How does a protein grip a surface where acidic side chains crowd around a few nonpolar ones? The target, a DUF2007 domain-containing protein from the FCB group, poses this problem. Its site combines carboxylates, which are costly to strip of water unless they find polar partners, with aromatic rings and an accessible stretch of strand backbone.

Target sequence: MSYREPLVTVITATNPGLLAVIKSVLDDAEIPCITRGEGFQTLYAAGHVDVLVFESDAEQARALLKDL

The starting binder is a nanobody: QVQLVESGGGLVQAGDSLRLSCAASGLIDSISSMGWFRQAPGREREFVASIRVSSGSTYGTDSVKGRFAISRDNAKNTMYLQMNSLKPEDTAVYYCAARARISPYIAERYWGQGTQVTVSS

Folding the sequences together gives this model.
Amino acid sequence: MSYREPLVTVITATNPGLLAVIKSVLDDAEIPCITRGEGFQTLYAAGHVDVLVFESDAEQARALLKDL
Amino acid sequence: QVQLVESGGGLVQAGDSLRLSCAASGLIDSISSMGWFRQAPGREREFVASIRVSSGSTYGTDSVKGRFAISRDNAKNTMYLQMNSLKPEDTAVYYCAARARISPYIAERYWGQGTQVTVSS
């Protein structure tokens, strides 16, 4: 049986600079990601951005991002 | 549709090795990664290792690093898990999984039916 693979949050970025680093790290590892809250952070210069990956990538993503 | 069939499980003693296989068939062109999960009695299913189809890049969870190696035979569309230095805590049903991407942000997950690995002390 198949089903839609869940997207899960692996990190929350507190500012655009950190978000850019996170995206770069995940891209180098070939891990696709989705951001939620980026528009609010850009528009209001406030808030946090959640970074989500496919569940099957989550453990690797967290390991790569743990020292950020 | 993708079908996944595991094989290679069994009963072994601590310190032994086993090699699990997972053959993929059907509409396999969209598979972007494959991997292994395991579930011990009374525990939740946990990630073991994964491999990216395009690059061959692999990742394994900390508890199996150095002991388990994941690989894939592109010609056979078959993934393997070489399990060395087996411990009683490795006892579980091992499941093959595949991710088939529909778009950059939408994917389907496929599961095999599992193969039992039992490690006695």
């Amino acid at each position: 049986m198949s089903y839609r693979e869940p997207l899960v949050t692996v990190i929350t970025a507190t500012n655009p600079g950190l978000l850019a680093v996170i995206k770069s790290v995940l891209d180098d590892a070939e891990i696709p990601c989705i951001t939620r809250g980026e528009g609010f952070q850009t528009l209001y210069a406030a808030g946090h951005v959640d970074v989500l990956v496919f569940e099957s990538d989550a453990e690797q993503a967290r390991a790569l991002l743990k020292d950020l | 549709q993708v079908q996944l069939v595991e094989s290679g499980g069994g009963l072994v003693q601590a310190g032994d090795s086993l090699r699990l296989s997972c053959a993929a068939s059907g509409l396999i062109d969209s598979i972007s990664s494959m991997g292994w999960f395991r579930q011990a009695p009374g525990r939740e299913r946990e990630f073991v290792a994964s491999i990216r189809v395009s690059s061959g890049s692999t990742y394994g969870t900390d508890s199996v690093k150095g002991r388990f190696a994941i690989s894939r035979d592109n010609a056979k569309n078959t993934m393997y898990l070489q399990m060395n230095s087996l411990k009683p805590e490795d006892t579980a049903v091992y499941y093959c999984a595949a991710r088939a991407r529909i778009s950059p942000y939408i994917a389907e997950r496929y599961w095999g039916q599992g193969t039992q690995v039992t490690v006695s002390s």

Residues are numbered sequentially along each chain, not by an antibody scheme. Every structure and outcome here is computed, with nothing measured in a laboratory. The binder meets the target through its CDR2 and CDR3 loops and part of its framework. Each design mutates the running best, initially the starting nanobody, and is compared with it.

## Design 1: R52A

The binder's Arg52, in CDR2, forms a salt bridge with target Asp57 and hydrogen bonds to Gln60 and the backbone of Ala29 and Glu30. Taken alone, the R52A variant is predicted to bind less tightly than the running best. The modelled complex is too uncertain to read contacts from, but a methyl group presumably cannot replace the arginine's polar network.

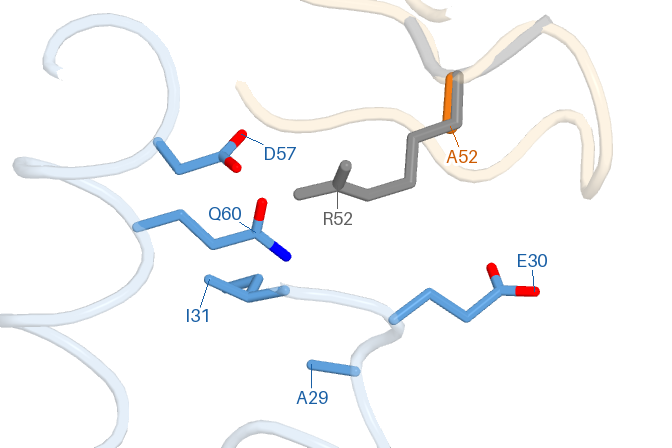
R52A laid onto the earlier pose, with the old side chain gray, the new one orange, and target Ala29, Glu30, Asp57 and Gln60 blue. Each close-up shows one of several predicted models, with close polar atoms joined by dashes; the description keeps to bonds found in a majority of the models.

## Design 2: Y59M

Also in CDR2, Tyr59 rests against Glu59 and Gln60 on a target helix. Y59M leaves the binder's predicted hold looser than that of the running best. No reliable placement emerges for the methionine. A flexible chain may cover this helix less well than a flat ring does.

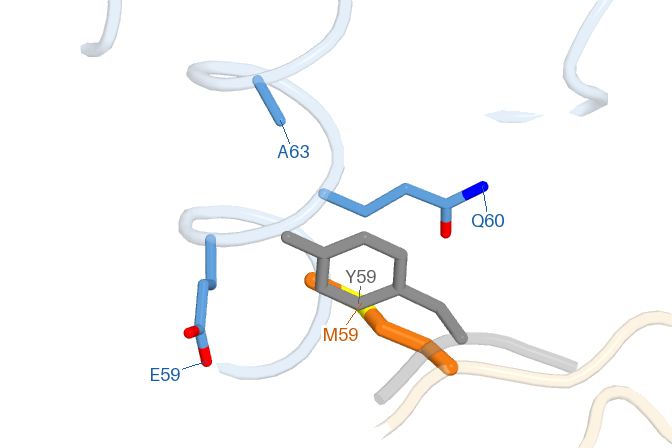
Y59M beside target Glu59, Gln60 and Ala63.

## Design 3: R101N

In CDR3, Arg101 lies against the target's Pro32. The R101N variant is a keeper: it is predicted to bind better and becomes the running best. Asn101 only grazes target Phe54, so direct contacts do not explain the gain. Possibly a compact, neutral side chain is easier to accommodate than a long cation with no salt bridge to the target.

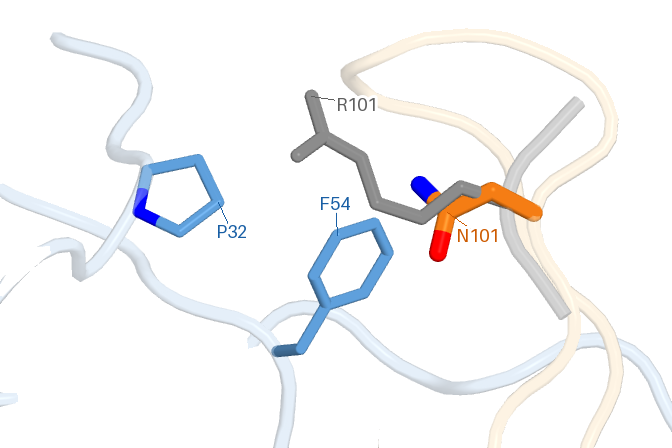
R101N with target Pro32 and Phe54.

## Design 4: E108D

Glu108 of CDR3 makes only glancing contact with the target strand from Ser2 to Glu5. With E108D, the binder ends up binding better in the prediction, and the mutation joins R101N in the running best. Asp108 forms a salt bridge with target Arg4. The charge is unchanged, so the shorter side chain probably helps by positioning its carboxylate better.

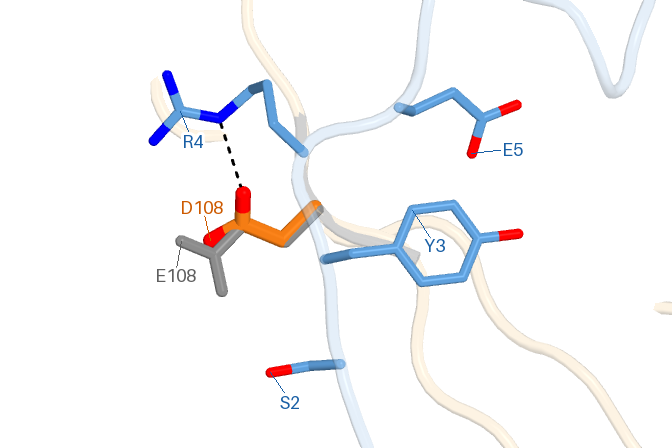
E108D along target Ser2, Tyr3, Arg4 and Glu5.

## Design 5: R109L

The binder's Arg109 pairs its backbone with that of target Tyr3, lies against Tyr3, Glu5 and Ser56, and forms a salt bridge with Glu5. The computed verdict on R109L is an improvement, and it is carried forward with R101N and E108D.

Leu109 keeps the backbone hydrogen bond and the packing, while the binder's Arg99 takes over the bridge to Glu5. Binder Phe37 also reaches target Ser56, although Arg52 loses its bond to target Ala29 and Tyr59 its contact with target Glu59. Position 109 apparently needs no charge when a neighbour can satisfy the acid.

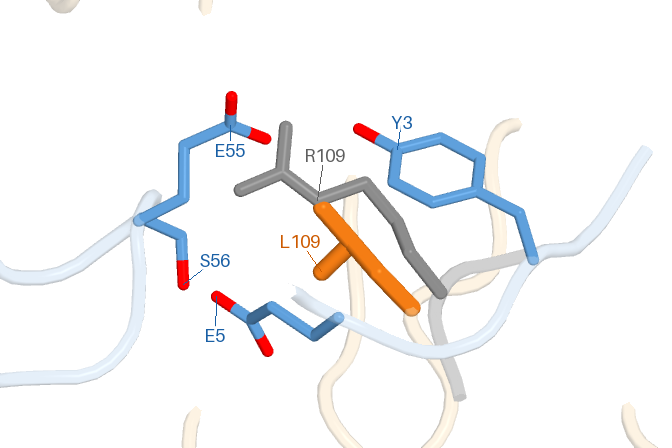
R109L among target Tyr3, Glu5, Glu55 and Ser56.

## Design 6: Y110R

Tyr110, at the end of CDR3, sits against target Ser2. The Y110R variant's affinity is estimated to be lower than that of the running best. Arg110 touches both Met1 and Ser2, and binder Asp108 gains contact with target Tyr3. However, the framework's Trp111 loses its packing against target Met1 and its hydrogen bond to Tyr3, which may outweigh those additions.

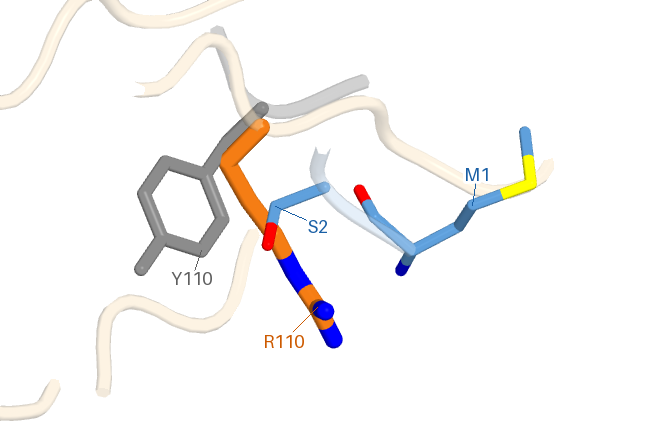
Y110R next to target Met1 and Ser2.

## Design 7: Y105K

Tyr105 of CDR3 spreads across the target's Pro32, Cys33 and Ile34. On its own, Y105K is expected to weaken binding relative to the running best. Lys105 makes a hydrogen bond to the Cys33 backbone but gives up the packing. This largely nonpolar patch seems better served by a broad ring than by a thin, charged chain.

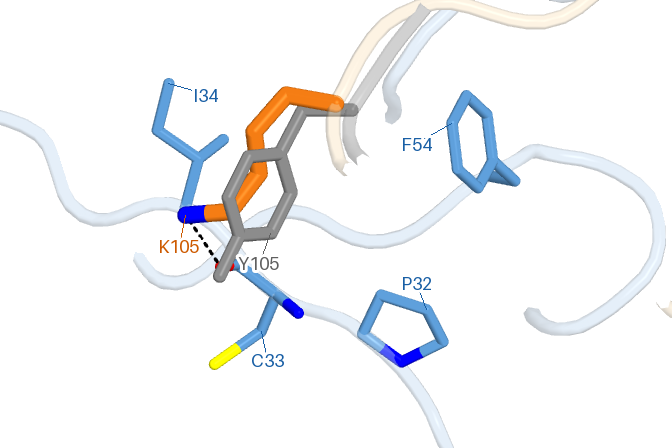
Y105K with target Pro32, Cys33, Ile34 and Phe54.

## Design 8: D108V

The binder's Asp108 holds the salt bridge to target Arg4. D108V leaves the modelled grip far looser than that of the running best. Val108 merely brushes Ser2, Tyr3 and Arg4. Binder Arg99 also loses its polar links to target Glu5 and Ser56, and Tyr105 slips off target Pro32, suggesting that the aspartate's bridge helps position much of CDR3.

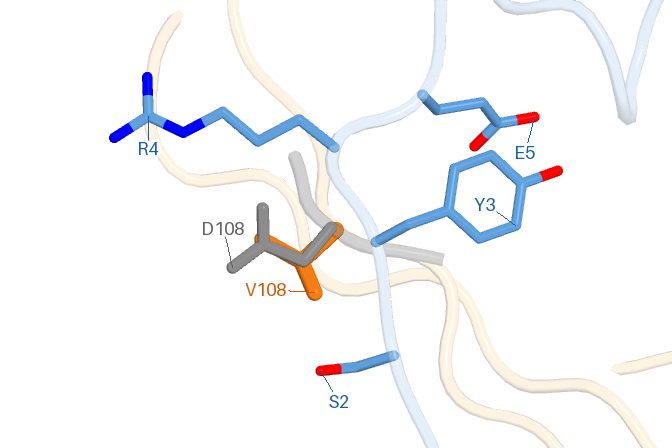
D108V along target Ser2, Tyr3, Arg4 and Glu5.

## Design 9: N101P

Asn101 of the binder has only marginal contact with target Phe54. The N101P variant is one to drop, with far worse predicted binding. Pro101 has no persistent target contact, binder Tyr105 leaves target Pro32, and Trp111 loses its packing with target Met1 and its bond to Tyr3. Proline restricts the backbone and lacks an amide hydrogen, so it may distort the loop.

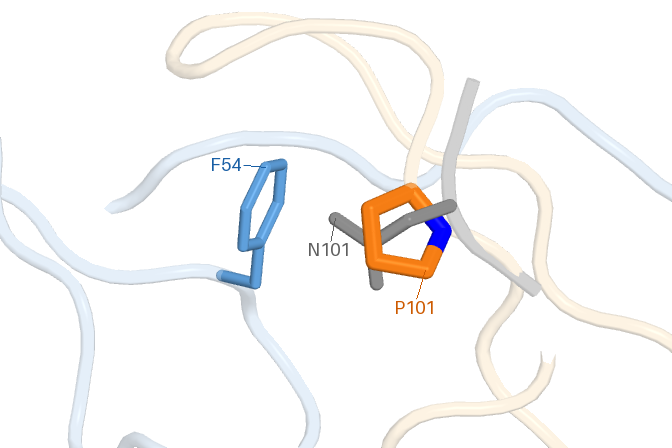
N101P near target Phe54.

## Design 10: N101T

The same asparagine, just within reach of target Phe54, now becomes threonine. As for N101T, the binder is predicted to end up binding worse. Thr101 finds no lasting target contact, and binder Tyr105 again loses target Pro32. Asparagine fares better than arginine, proline and threonine, perhaps because it accepts backbone shapes that the others adopt less readily.

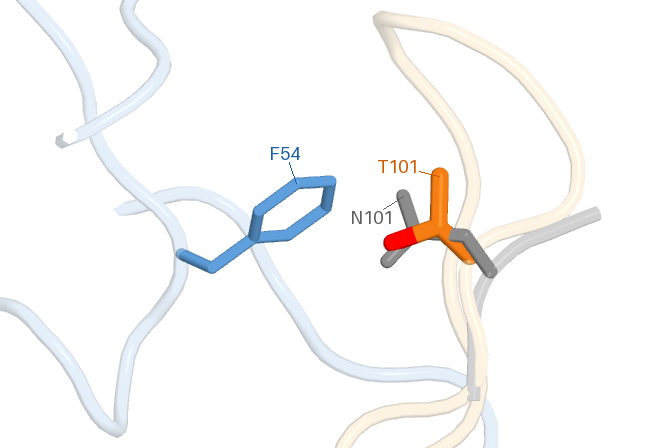
N101T near target Phe54.

## Design 11: Y110V

Valine replaces the binder's Tyr110, which leans on target Ser2. In computed terms, Y110V is a neutral change, and the running best keeps its tyrosine. Val110 still meets Ser2, and binder Asp108 gains contact with target Tyr3. Unlike arginine, valine leaves Trp111's contacts intact, so sparing that neighbour may matter more than having a ring.

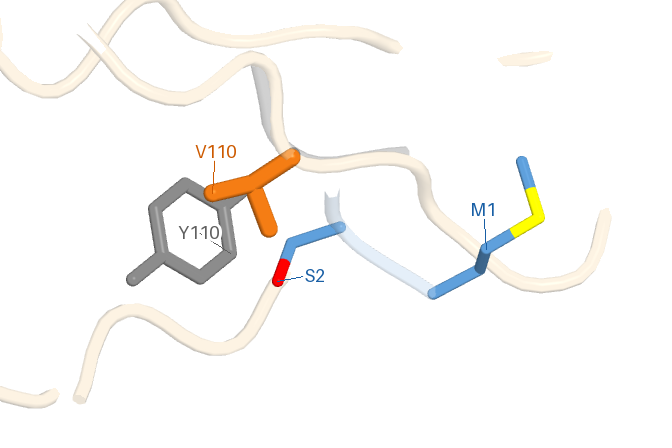
Y110V next to target Met1 and Ser2.

## Design 12: Y59V

In the running best, the binder's Tyr59 rests on target Gln60. The Y59V variant's affinity is estimated to be far lower. Val59 still touches Gln60, but binder Trp111 loses its packing with target Met1 and its bond to Tyr3. Local contacts do not explain so large a loss, though the results for methionine and valine together suggest that tyrosine helps seat the binder.

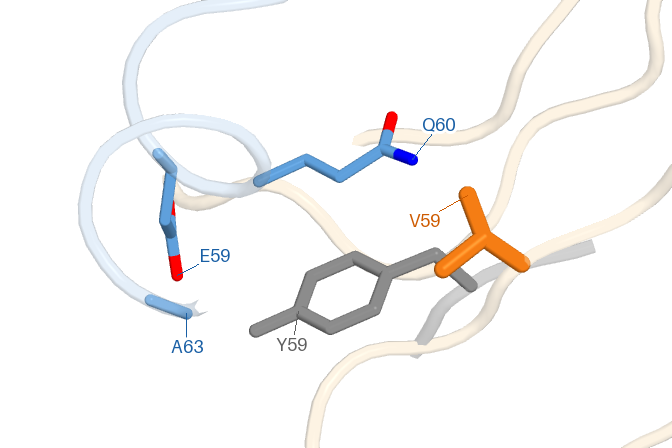
Y59V beside target Glu59, Gln60 and Ala63.

## Design 13: R99S

Arg99 of CDR3 forms salt bridges with target Glu5 and Asp57, lies against Phe54 and hydrogen bonds to Ser56. Taken alone, the R99S variant is predicted to bind far less tightly than the running best. Its position on the target cannot be assigned with confidence. Serine, short and uncharged, is unlikely to link those acids.

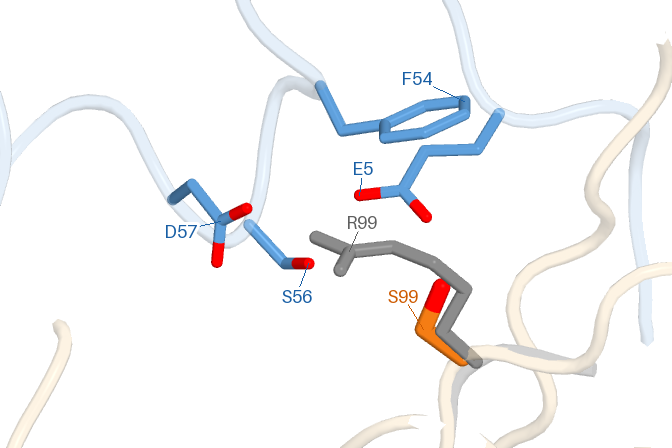
R99S laid onto the earlier pose, with target Glu5, Phe54, Ser56 and Asp57.

## Design 14: S50G

Ser50 in CDR2 makes a hydrogen bond to target Gln60. S50G leaves the predicted hold about as it was and is not carried forward. Gly50 has no stable contact with the target, while binder Leu109 picks up target Glu55. The serine's bond may be dispensable because binder Arg52 also engages Gln60.

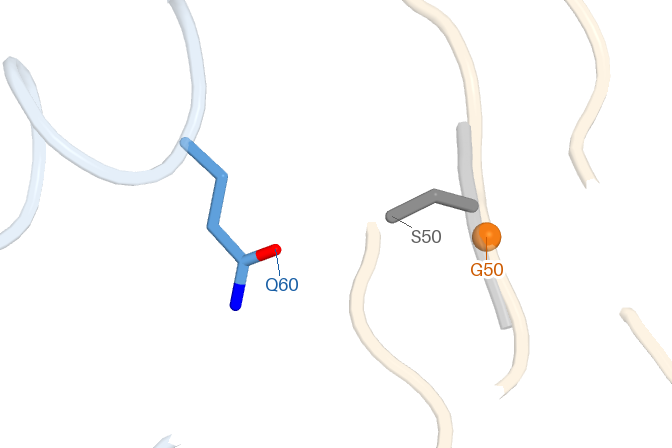
S50G near target Gln60.

## Design 15: R99H

Histidine replaces the binder's Arg99 amid its target partners Glu5, Phe54, Ser56 and Asp57. The R99H variant is another to drop, since it is computed to bind far worse. As with serine, no trustworthy arrangement of the complex emerges. Histidine is shorter than arginine and mostly uncharged at neutral pH, so both results point to a need for reach and positive charge.

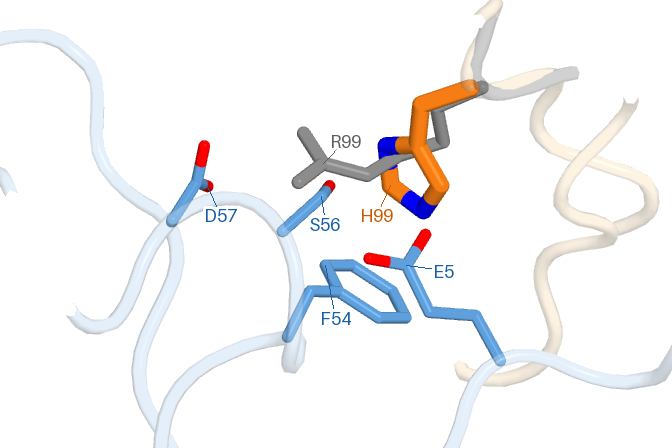
R99H laid onto the earlier pose, with target Glu5, Phe54, Ser56 and Asp57.

## Design 16: I106Y

Ile106 of CDR3 nestles against target Arg4. With I106Y, the binder ends up with far worse predicted binding. Tyr106 still contacts Arg4, and binder Tyr59 regains target Glu59, but Tyr105 loses target Pro32 and Trp111 its bond to target Tyr3. The larger ring may fit only by shifting the loop.

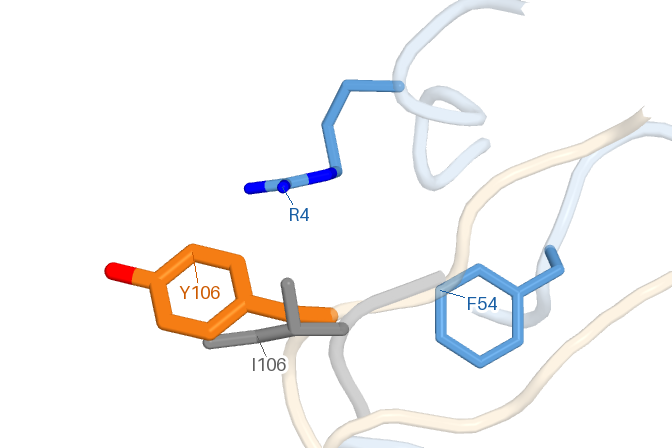
I106Y with target Arg4 and Phe54.

## What the target wants

The overall best is design 5, which carries R101N/E108D/R109L and is predicted to bind far better than the starting nanobody, with a confidently modelled interface.

Final sequence: QVQLVESGGGLVQAGDSLRLSCAASGLIDSISSMGWFRQAPGREREFVASIRVSSGSTYGTDSVKGRFAISRDNAKNTMYLQMNSLKPEDTAVYYCAARANISPYIADLYWGQGTQVTVSS

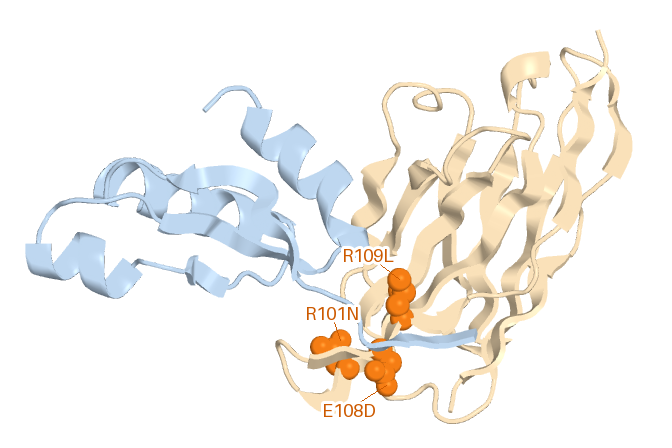
The whole final complex, with the target pale blue, the binder pale orange and the side chains that differ from the start as orange spheres.

The predictions favor arginines at binder positions 52 and 99, where they converge on target Asp57 and Arg99 also reaches Glu5. Positive charge is not a general remedy for this acidic site, however: neutral residues do better than the basic ones compared at 101, 105, 109 and 110.

Along the target's first strand, the favored binder makes backbone hydrogen bonds through Ala107, Leu109 and Trp111, with leucine supplying packing and a short carboxylate at 108 meeting target Arg4. Tyrosines are preferred at 59, against the target helix, and at 105, over the patch from Pro32 to Ile34. Asparagine is preferred at 101, probably for loop shape, while 50 tolerates glycine and 110 tolerates valine.

The predictions argue against shortening Arg52 or Arg99, removing the acid at 108, giving up the rings at 59 and 105, placing proline or threonine at 101, or enlarging Ile106 to tyrosine. Several setbacks coincide with lost contacts at binder Tyr105 or Trp111, so a mutation is best judged by what happens across the interface as well as by what its own side chain touches.